The binder covers a patch of strands and neighbouring loops on an Imm8 family immunity protein from Paenibacillus, a surface that mixes aromatic and aliphatic side chains with acidic ones. The binder is a 123-residue nanobody (VHH). All structures and binding effects described here are computed, not measured.

Target sequence: MAIIPELKNVHVFAEGDVTGDFCISLVLDIGPADVSGADQFYATVGTAQGIADFLSTRPFIICRGFLVVPEFNLKAIKDCIQVRISECAKDDWAQTALSINRLFPWEYDEMKDYKLFS

Starting nanobody: EVQLVESGGGLVQPGGSLRLSCAASGFFPFIIFNIGWVRRAPGKGEELVARLKIAYNSTYYADSVKGRFTISADISKNTAYLQMNSLRVEDTAVYYCARILSSFSVPDKVSIWGQGTLVTVSS

The two are predicted to dock like this:
């Protein structure tokens, strides 16, 4: 029986405004739909230009956890995330969280991707 | 890689104050960190003193320090702080800044340790 992940909350952390071009951080509270409890997963959301500006001082990144949007619309962002994580359901939470981790880095996983940018 | 570097330790008399700093380096958004301070006294085990989920501004304090210590962060400087007031001899320890990983289904773990900074409280 698959564990259906639910996006239970999104915490938006912006260092600038979100009018026009932007690139901001999200923390996603995702857990099994039928139980209390959630793990944290990370996303970066921005307009194409906002993300380009964010990356302008770096030679490259491996682009995981990025959500490219035409404008800031929290409802649309949440809906998109819910659709994608629903496709990650597995037989237990650990396997489901590892599946989500392919899209949005899981807090509990030691994320080697960050080492590429230090 | 991500590194955590502590500073601000030293010798202080009982009743005194110190402020520890933990500077994070790397290309991580500091706001997503779950940051903590773990202390180890000579011959003792490790004690989680304080933890801050920066994104949530959510704190935890050990009972032994509650009301005396305050954890905070300055996101613009990628730095967490531990303000330690009303220090006691039993607070003497090496204090480590730590990045903590959490899941609702299993115990927390430390993914990154700082080098440690010594705090000595004696008259």
């Amino acid at each position: 029986m698959a564990i259906i992940p639910e996006l239970k909350n999104v915490h938006v952390f912006a260092e600038g405004d979100v009018t026009g071009d932007f690139c901001i951080s999200l923390v996603l509270d995702i857990g099994p739909a039928d139980v209390s409890g959630a793990d944290q997963f990370y996303a970066t959301v921005g307009t194409a230009q906002g993300i380009a500006d964010f990356l302008s001082t770096r030679p490259f990144i491996i682009c995981r956890g990025f959500l490219v949007v035409p404008e800031f619309n929290l409802k649309a962002i949440k809906d998109c995330i819910q659709v994608r994580i629903s496709e990650c359901a597995k037989d237990d939470w650990a396997q489901t969280a590892l599946s989500i981790n392919r899209l949005f880095p899981w807090e509990y996983d030691e994320m080697k991707d960050y080492k590429l940018f230090s | 890689e991500v590194q955590l570097v502590e500073s601000g330790g030293g010798l202080v008399q009982p009743g005194g104050s110190l402020r520890l700093s933990c500077a994070a380096s790397g290309f991580f958004p500091f706001i997503i960190f779950n940051i903590g301070w773990v202390r180890r006294a000579p011959g003792k085990g490790e004690e989680l003193v304080a933890r801050l989920k920066i994104a949530y501004n959510s704190t935890y304090y050990a009972d032994s320090v509650k009301g005396r210590f305050t954890i905070s962060a300055d996101i613009s400087k990628n730095t967490a702080y531990l303000q330690m007031n009303s220090l006691r001899v039993e607070d003497t320890a090496v204090y480590y800044c730590a990045r903590i990983l959490s899941s609702f289904s299993v115990p927390d773990k430390v993914s990154i340790w700082g080098q440690g900074t010594l705090v000595t409280v004696s008259s």

Numbering is sequential along each chain and follows no antibody scheme. At the start, CDR1 and CDR2 lie mainly against the target's strands, around H11, F13, V27, D29 and Y42, while CDR3 reaches from target D39 and W93 to the loop bearing E107 and Y108. Each round modifies the current lead, initially this starting nanobody.

## Round 1: G26Y, I32W, R99Y, F104W

In CDR1, G26 has no stable partner and I32 rests on target V27 and Y42. In CDR3, R99 grazes target Y42, and F104 nestles among target P32, G37, A38, D39 and W93. Together, the substitutions likely disfavor complex formation. No reliable pose emerges. Four large aromatics may crowd the interface, though their effects cannot be separated.

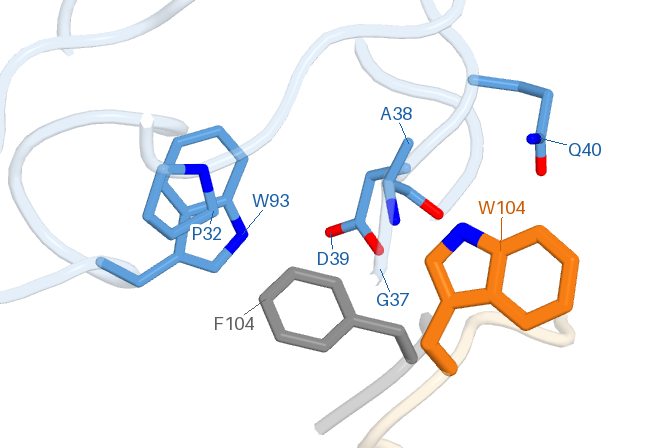
F104W overlaid on the earlier pose, with the old side chain gray, the new one orange, and target residues including P32, D39 and W93 blue. These views use one predicted model apiece and draw its polar contacts as dashes; some don't hold up in repeat predictions, and the text doesn't count them.

## Round 2: I31L, I32F, Y56F, S103R

The CDR1 isoleucines cover target F13, V27 and Y42. Y56 in CDR2 lies against target H11, D29 and Q40 and hydrogen-bonds to D29, while S103 in CDR3 bonds to target D39 and touches Y108. Introducing these substitutions lowers the predicted affinity. The variant's placement is uncertain, but removing two hydroxyls suited to pairing with aspartates is a plausible cost.

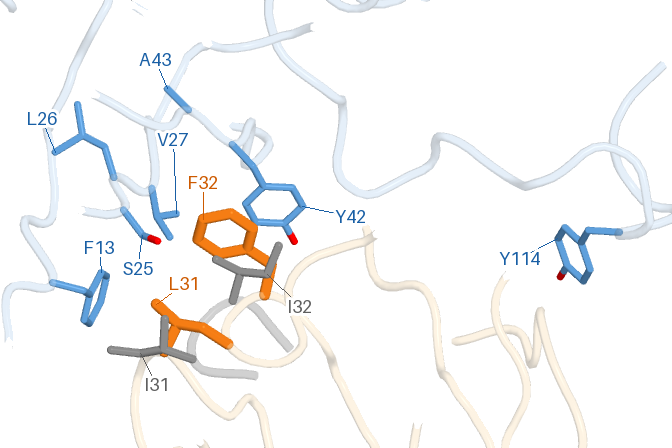
I32F and I31L, with target F13, V27 and Y42.

## Round 3: L101Y

L101 in CDR3 sits against target E107 and Y108. The predicted consequence of L101Y is weakened binding. The new contacts cannot be assigned with confidence. A rigid phenol ring may be too large for the space beside this target loop.

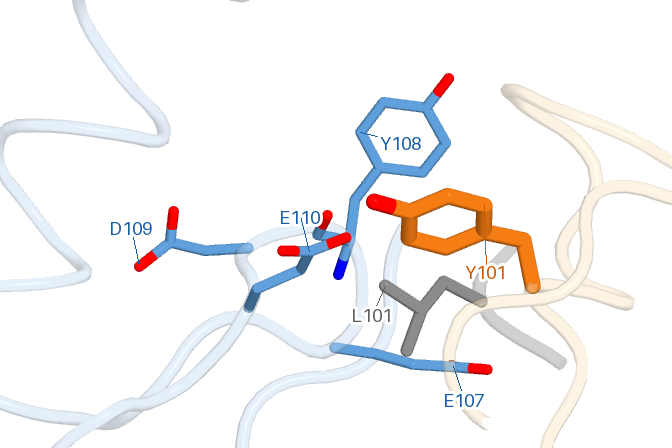
L101Y overlaid on the earlier pose, beside target E107, Y108 and E110.

## Round 4: K109F

K109, also in CDR3, leans on target Y108. The K109F variant's engagement with the target is expected to fade. Phenylalanine could in principle stack on tyrosine, but no dependable pose supports that here. Lysine's flexibility or charge may suit this acidic loop better.

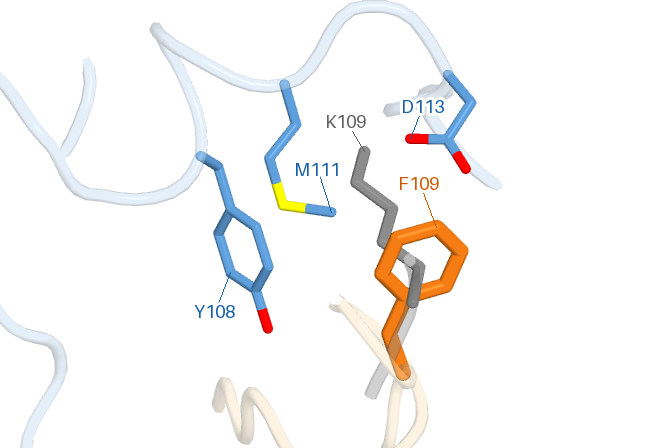
K109F, with target Y108, M111 and D113.

## Round 5: F27R, Y56K, L101F, S102R

F27 in CDR1 contacts target R58 and F117, and binder Y56 bonds to target D29. In CDR3, L101 meets target E107 and Y108, while S102 only brushes those two and D39. After these substitutions, the computed affinity is lower, and the binding geometry is unresolved. Possible causes include the loss of two aromatic contacts, a positive charge near target R58, and extra bulk at binder position 101.

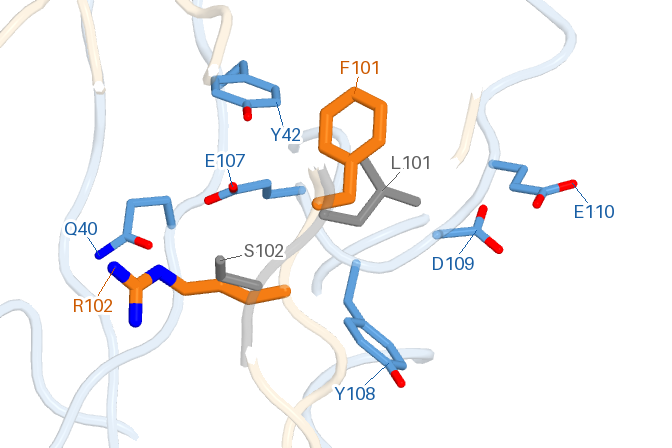
L101F and S102R overlaid on the earlier pose, near target Q40, E107 and Y108.

## Round 6: K109V

A short, branched side chain replaces the CDR3 lysine that lies along target Y108. With K109V, modelled binding worsens, and no clear pose results. Since both valine and phenylalanine fall short, hydrophobicity alone seems a poor replacement for lysine's reach and charge.

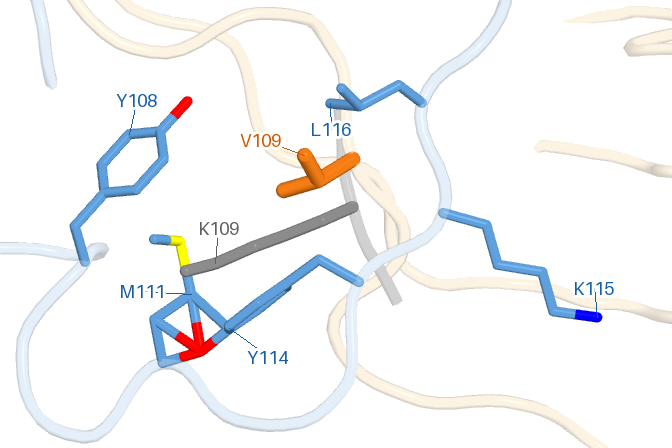
K109V, with target Y108, M111 and Y114.

## Round 7: R99D

R99, at the base of CDR3, makes only glancing contact with target Y42. R99D is predicted to disfavor complex formation. The variant cannot be placed reliably, and so light a contact does not explain the loss. Reversing the charge near an acidic surface may introduce repulsion, or the arginine may help shape CDR3.

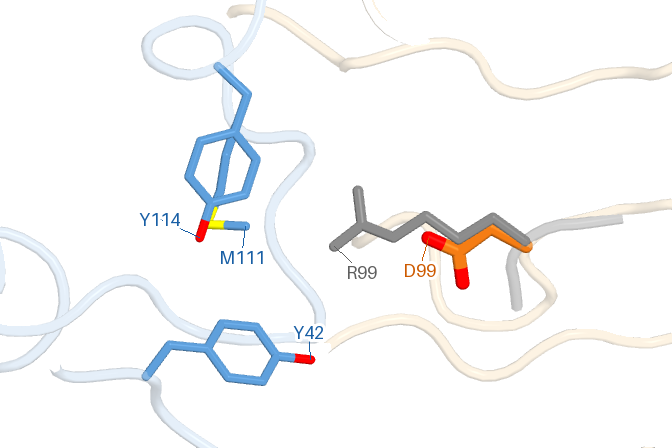
R99D overlaid on the earlier pose, with target Y42, M111 and Y114.

## Round 8: F104V

F104 in CDR3 fills the site lined by target P32, G37, A38, D39 and W93, and its backbone hydrogen-bonds to D39. Introducing F104V lowers the predicted affinity. The new arrangement is uncertain, but valine is probably too short to span the surface that the ring covers.

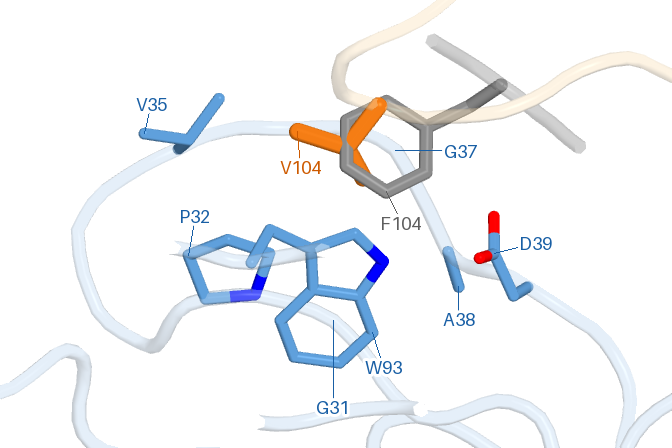
F104V, with target P32, G37, D39 and W93.

## Round 9: I32P, N34I, Y56L, V106G

In CDR1, I32 covers target V27 and Y42, and N34 skims target E107. Binder Y56 bonds to target D29, and V106 in CDR3 touches target Y108. The expected consequence is weakened binding, so the starting nanobody remains the current lead. No trustworthy pose is available. Leucine cannot supply tyrosine's hydrogen bond, and proline and glycine may alter the loops' shapes.

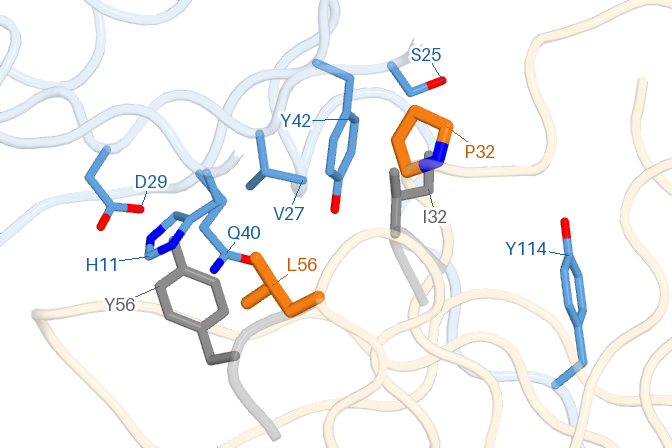
I32P and Y56L, with target H11, V27, D29 and Y42.

## Round 10: V106R

Arginine replaces the CDR3 valine resting on target Y108. The V106R variant's engagement with the target is predicted to intensify, and it becomes the current lead. R106 keeps the contact with target Y108, while the binder shifts and its Y56 gains a hydrogen bond to target H11. Arginine can lie favorably along an aromatic ring, though the benefit may also come from the repositioning.

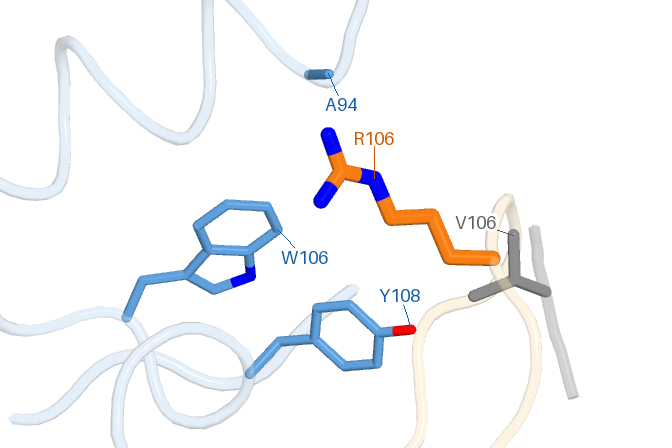
V106R, with target A94, W106 and Y108.

## Round 11: I32Y, R99K, F104N, V110W

In the current lead, I32 touches target F13 and V27, and R99 hydrogen-bonds to target Y42 and forms a salt bridge with E107. Further along CDR3, F104 keeps its site beside target W93, and V110 meets target L116. After these substitutions, the modelled affinity is far lower, with no convincing pose. Losing the F104 ring is a likely contributor, in line with F104V, but the other three changes could each add to the drop.

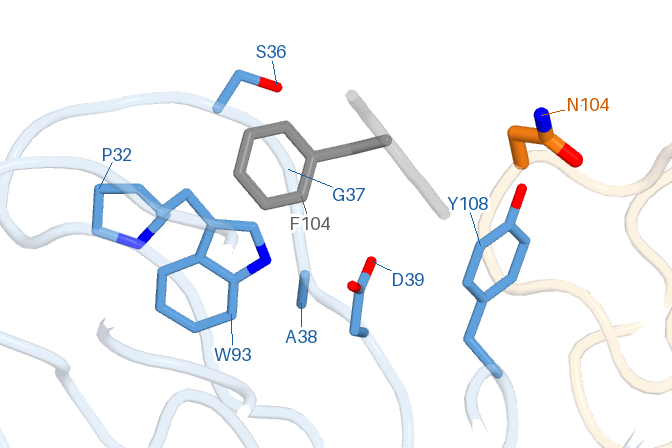
F104N overlaid on the earlier pose, with target P32, D39 and W93.

## Round 12: K53R

K53 in CDR2 has no lasting contact with the target. With K53R, predicted binding improves, and the substitution joins V106R in the current lead. R53 lies against target Q40, hydrogen-bonds to it, and forms a salt bridge with target E107. The charge is unchanged, so the gain probably reflects arginine's longer reach and broader array of hydrogen-bond donors.

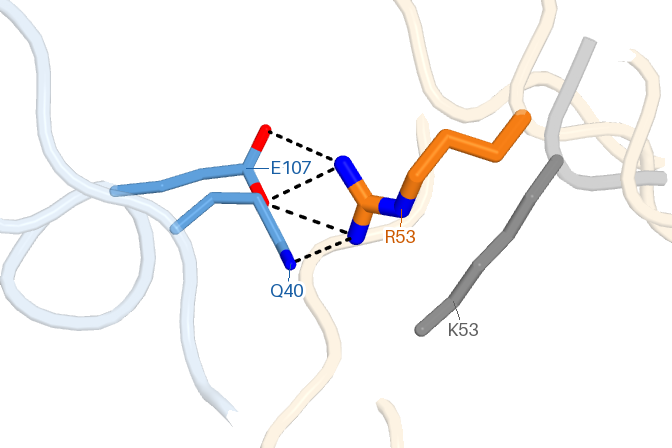
K53R, with target Q40 and E107.

## Round 13: N57G

N57 in CDR2 makes no persistent target contact. N57G likely leaves complex formation about the same, and the current lead is retained. Glycine makes no stable contact either. As the pose moves, binder L101 picks up target Y108, while binder L48 leaves target F117 and binder R99 loses a salt bridge to target E110. These changes may roughly cancel.

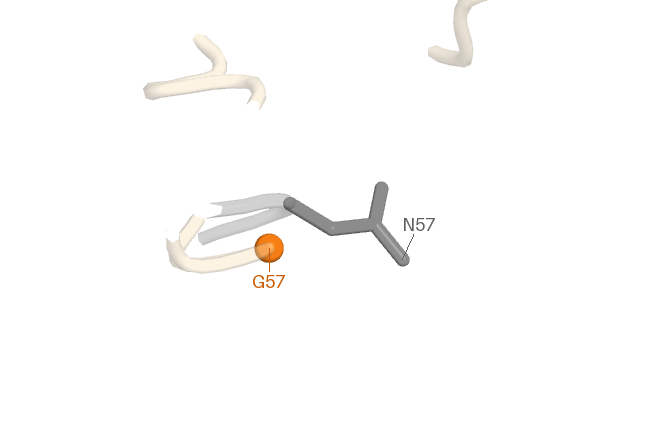
N57G, with no target residue close enough to be drawn.

## Round 14: R99L, S103T, F104E, D108R

All four positions lie in CDR3. R99 bonds to target Y42 and E110, S103 and the F104 backbone bond to target D39, and D108 touches target F117. Introducing this set sharply lowers the computed affinity and leaves the pose undetermined. Glutamate at 104 would put a negative charge beside target D39 in place of a well-packed ring, and leucine at 99 cannot make arginine's polar contacts. Neither effect is tested alone.

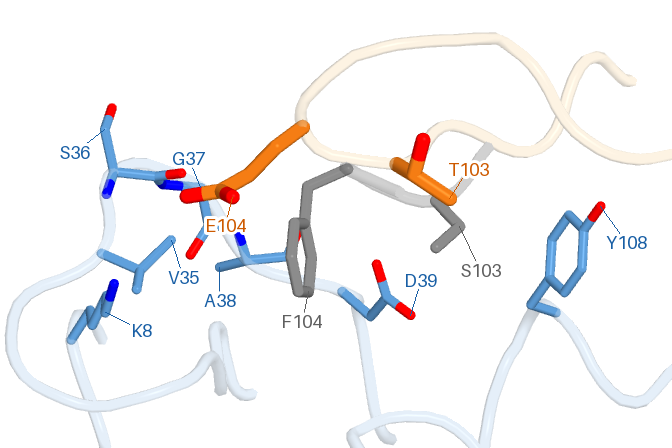
F104E and S103T overlaid on the earlier pose, with target G37, D39 and Y108.

## Round 15: F28T, I54L, N57G, L101V

F28 in CDR1 and I54 and N57 in CDR2 have no consistent target partners, while L101 in CDR3 now lies against target E107 and E110. The predicted consequence is greatly strengthened binding, and all four substitutions enter the current lead.

V101 sits against target E107 and Y108, L54 just reaches target F13, and T28 and G57 have no regular contacts. The binder also resettles: its F27 gains target R58 and its F30 gains target S25 and V27. Meanwhile, binder I31 and I32 leave target F13, and I32 also leaves target V27. A smaller residue at 101 may permit a better fit, consistent with the poorer result for L101Y, but the gain belongs to the whole set.

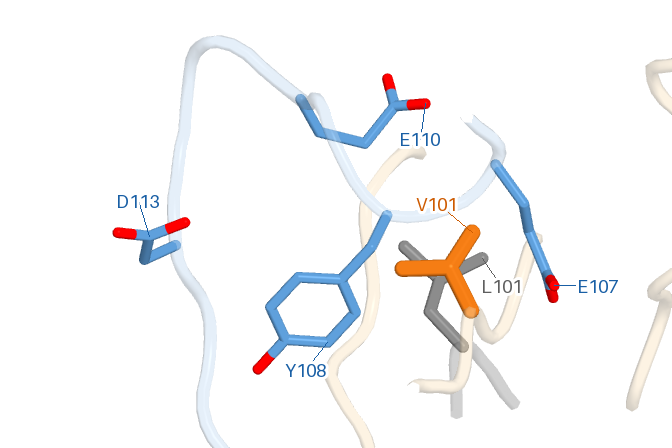
L101V, with target E107, Y108, E110 and D113.

## What the predictions favor

The best design carries F28T, K53R, I54L, N57G, L101V and V106R. It is predicted to bind far better than the starting nanobody, and its modelled interface is moderately confident.

Final sequence: EVQLVESGGGLVQPGGSLRLSCAASGFTPFIIFNIGWVRRAPGKGEELVARLRLAYGSTYYADSVKGRFTISADISKNTAYLQMNSLRVEDTAVYYCARIVSSFSRPDKVSIWGQGTLVTVSS

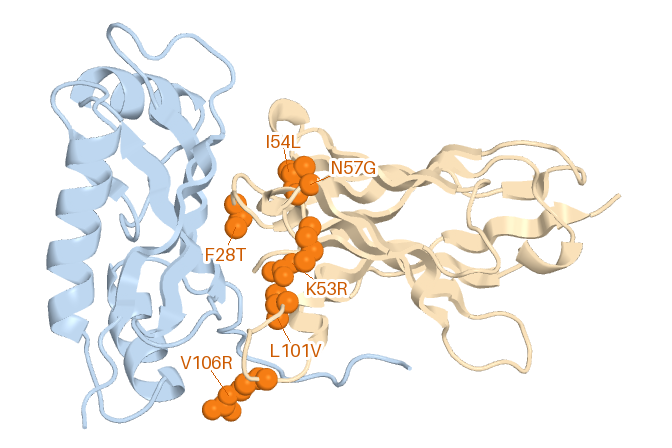
The final complex, with the target pale blue, the binder pale orange, and side chains that differ from the start as orange spheres.

On the target's strands, the predictions favor aromatic coverage. Binder F30 and F33 share target V27, with F33 also covering target F13, although neither is varied. Binder Y56 offers a ring to target H11 and a hydrogen bond to D29. The clearest case is binder F104, beside target P32 and W93: valine alone does worse, as do combinations containing tryptophan, asparagine or glutamate.

Around the target's acidic loop, they favor long, basic side chains. Binder R53 pairs with target E107, R106 lies on target Y108, K109 bridges to target D113, and R99 bonds to nearby target Y42. Compact residues fit between them, with binder V101 against the loop and S103 bonding to target D39.

The predictions argue against an aromatic at binder position 101, a hydrophobic replacement for K109, an acid at 99, and the loss of F104. Substitutions at binder I32, Y56 and S103 occur only in unfavorable combinations, so the case for preserving those residues is less direct.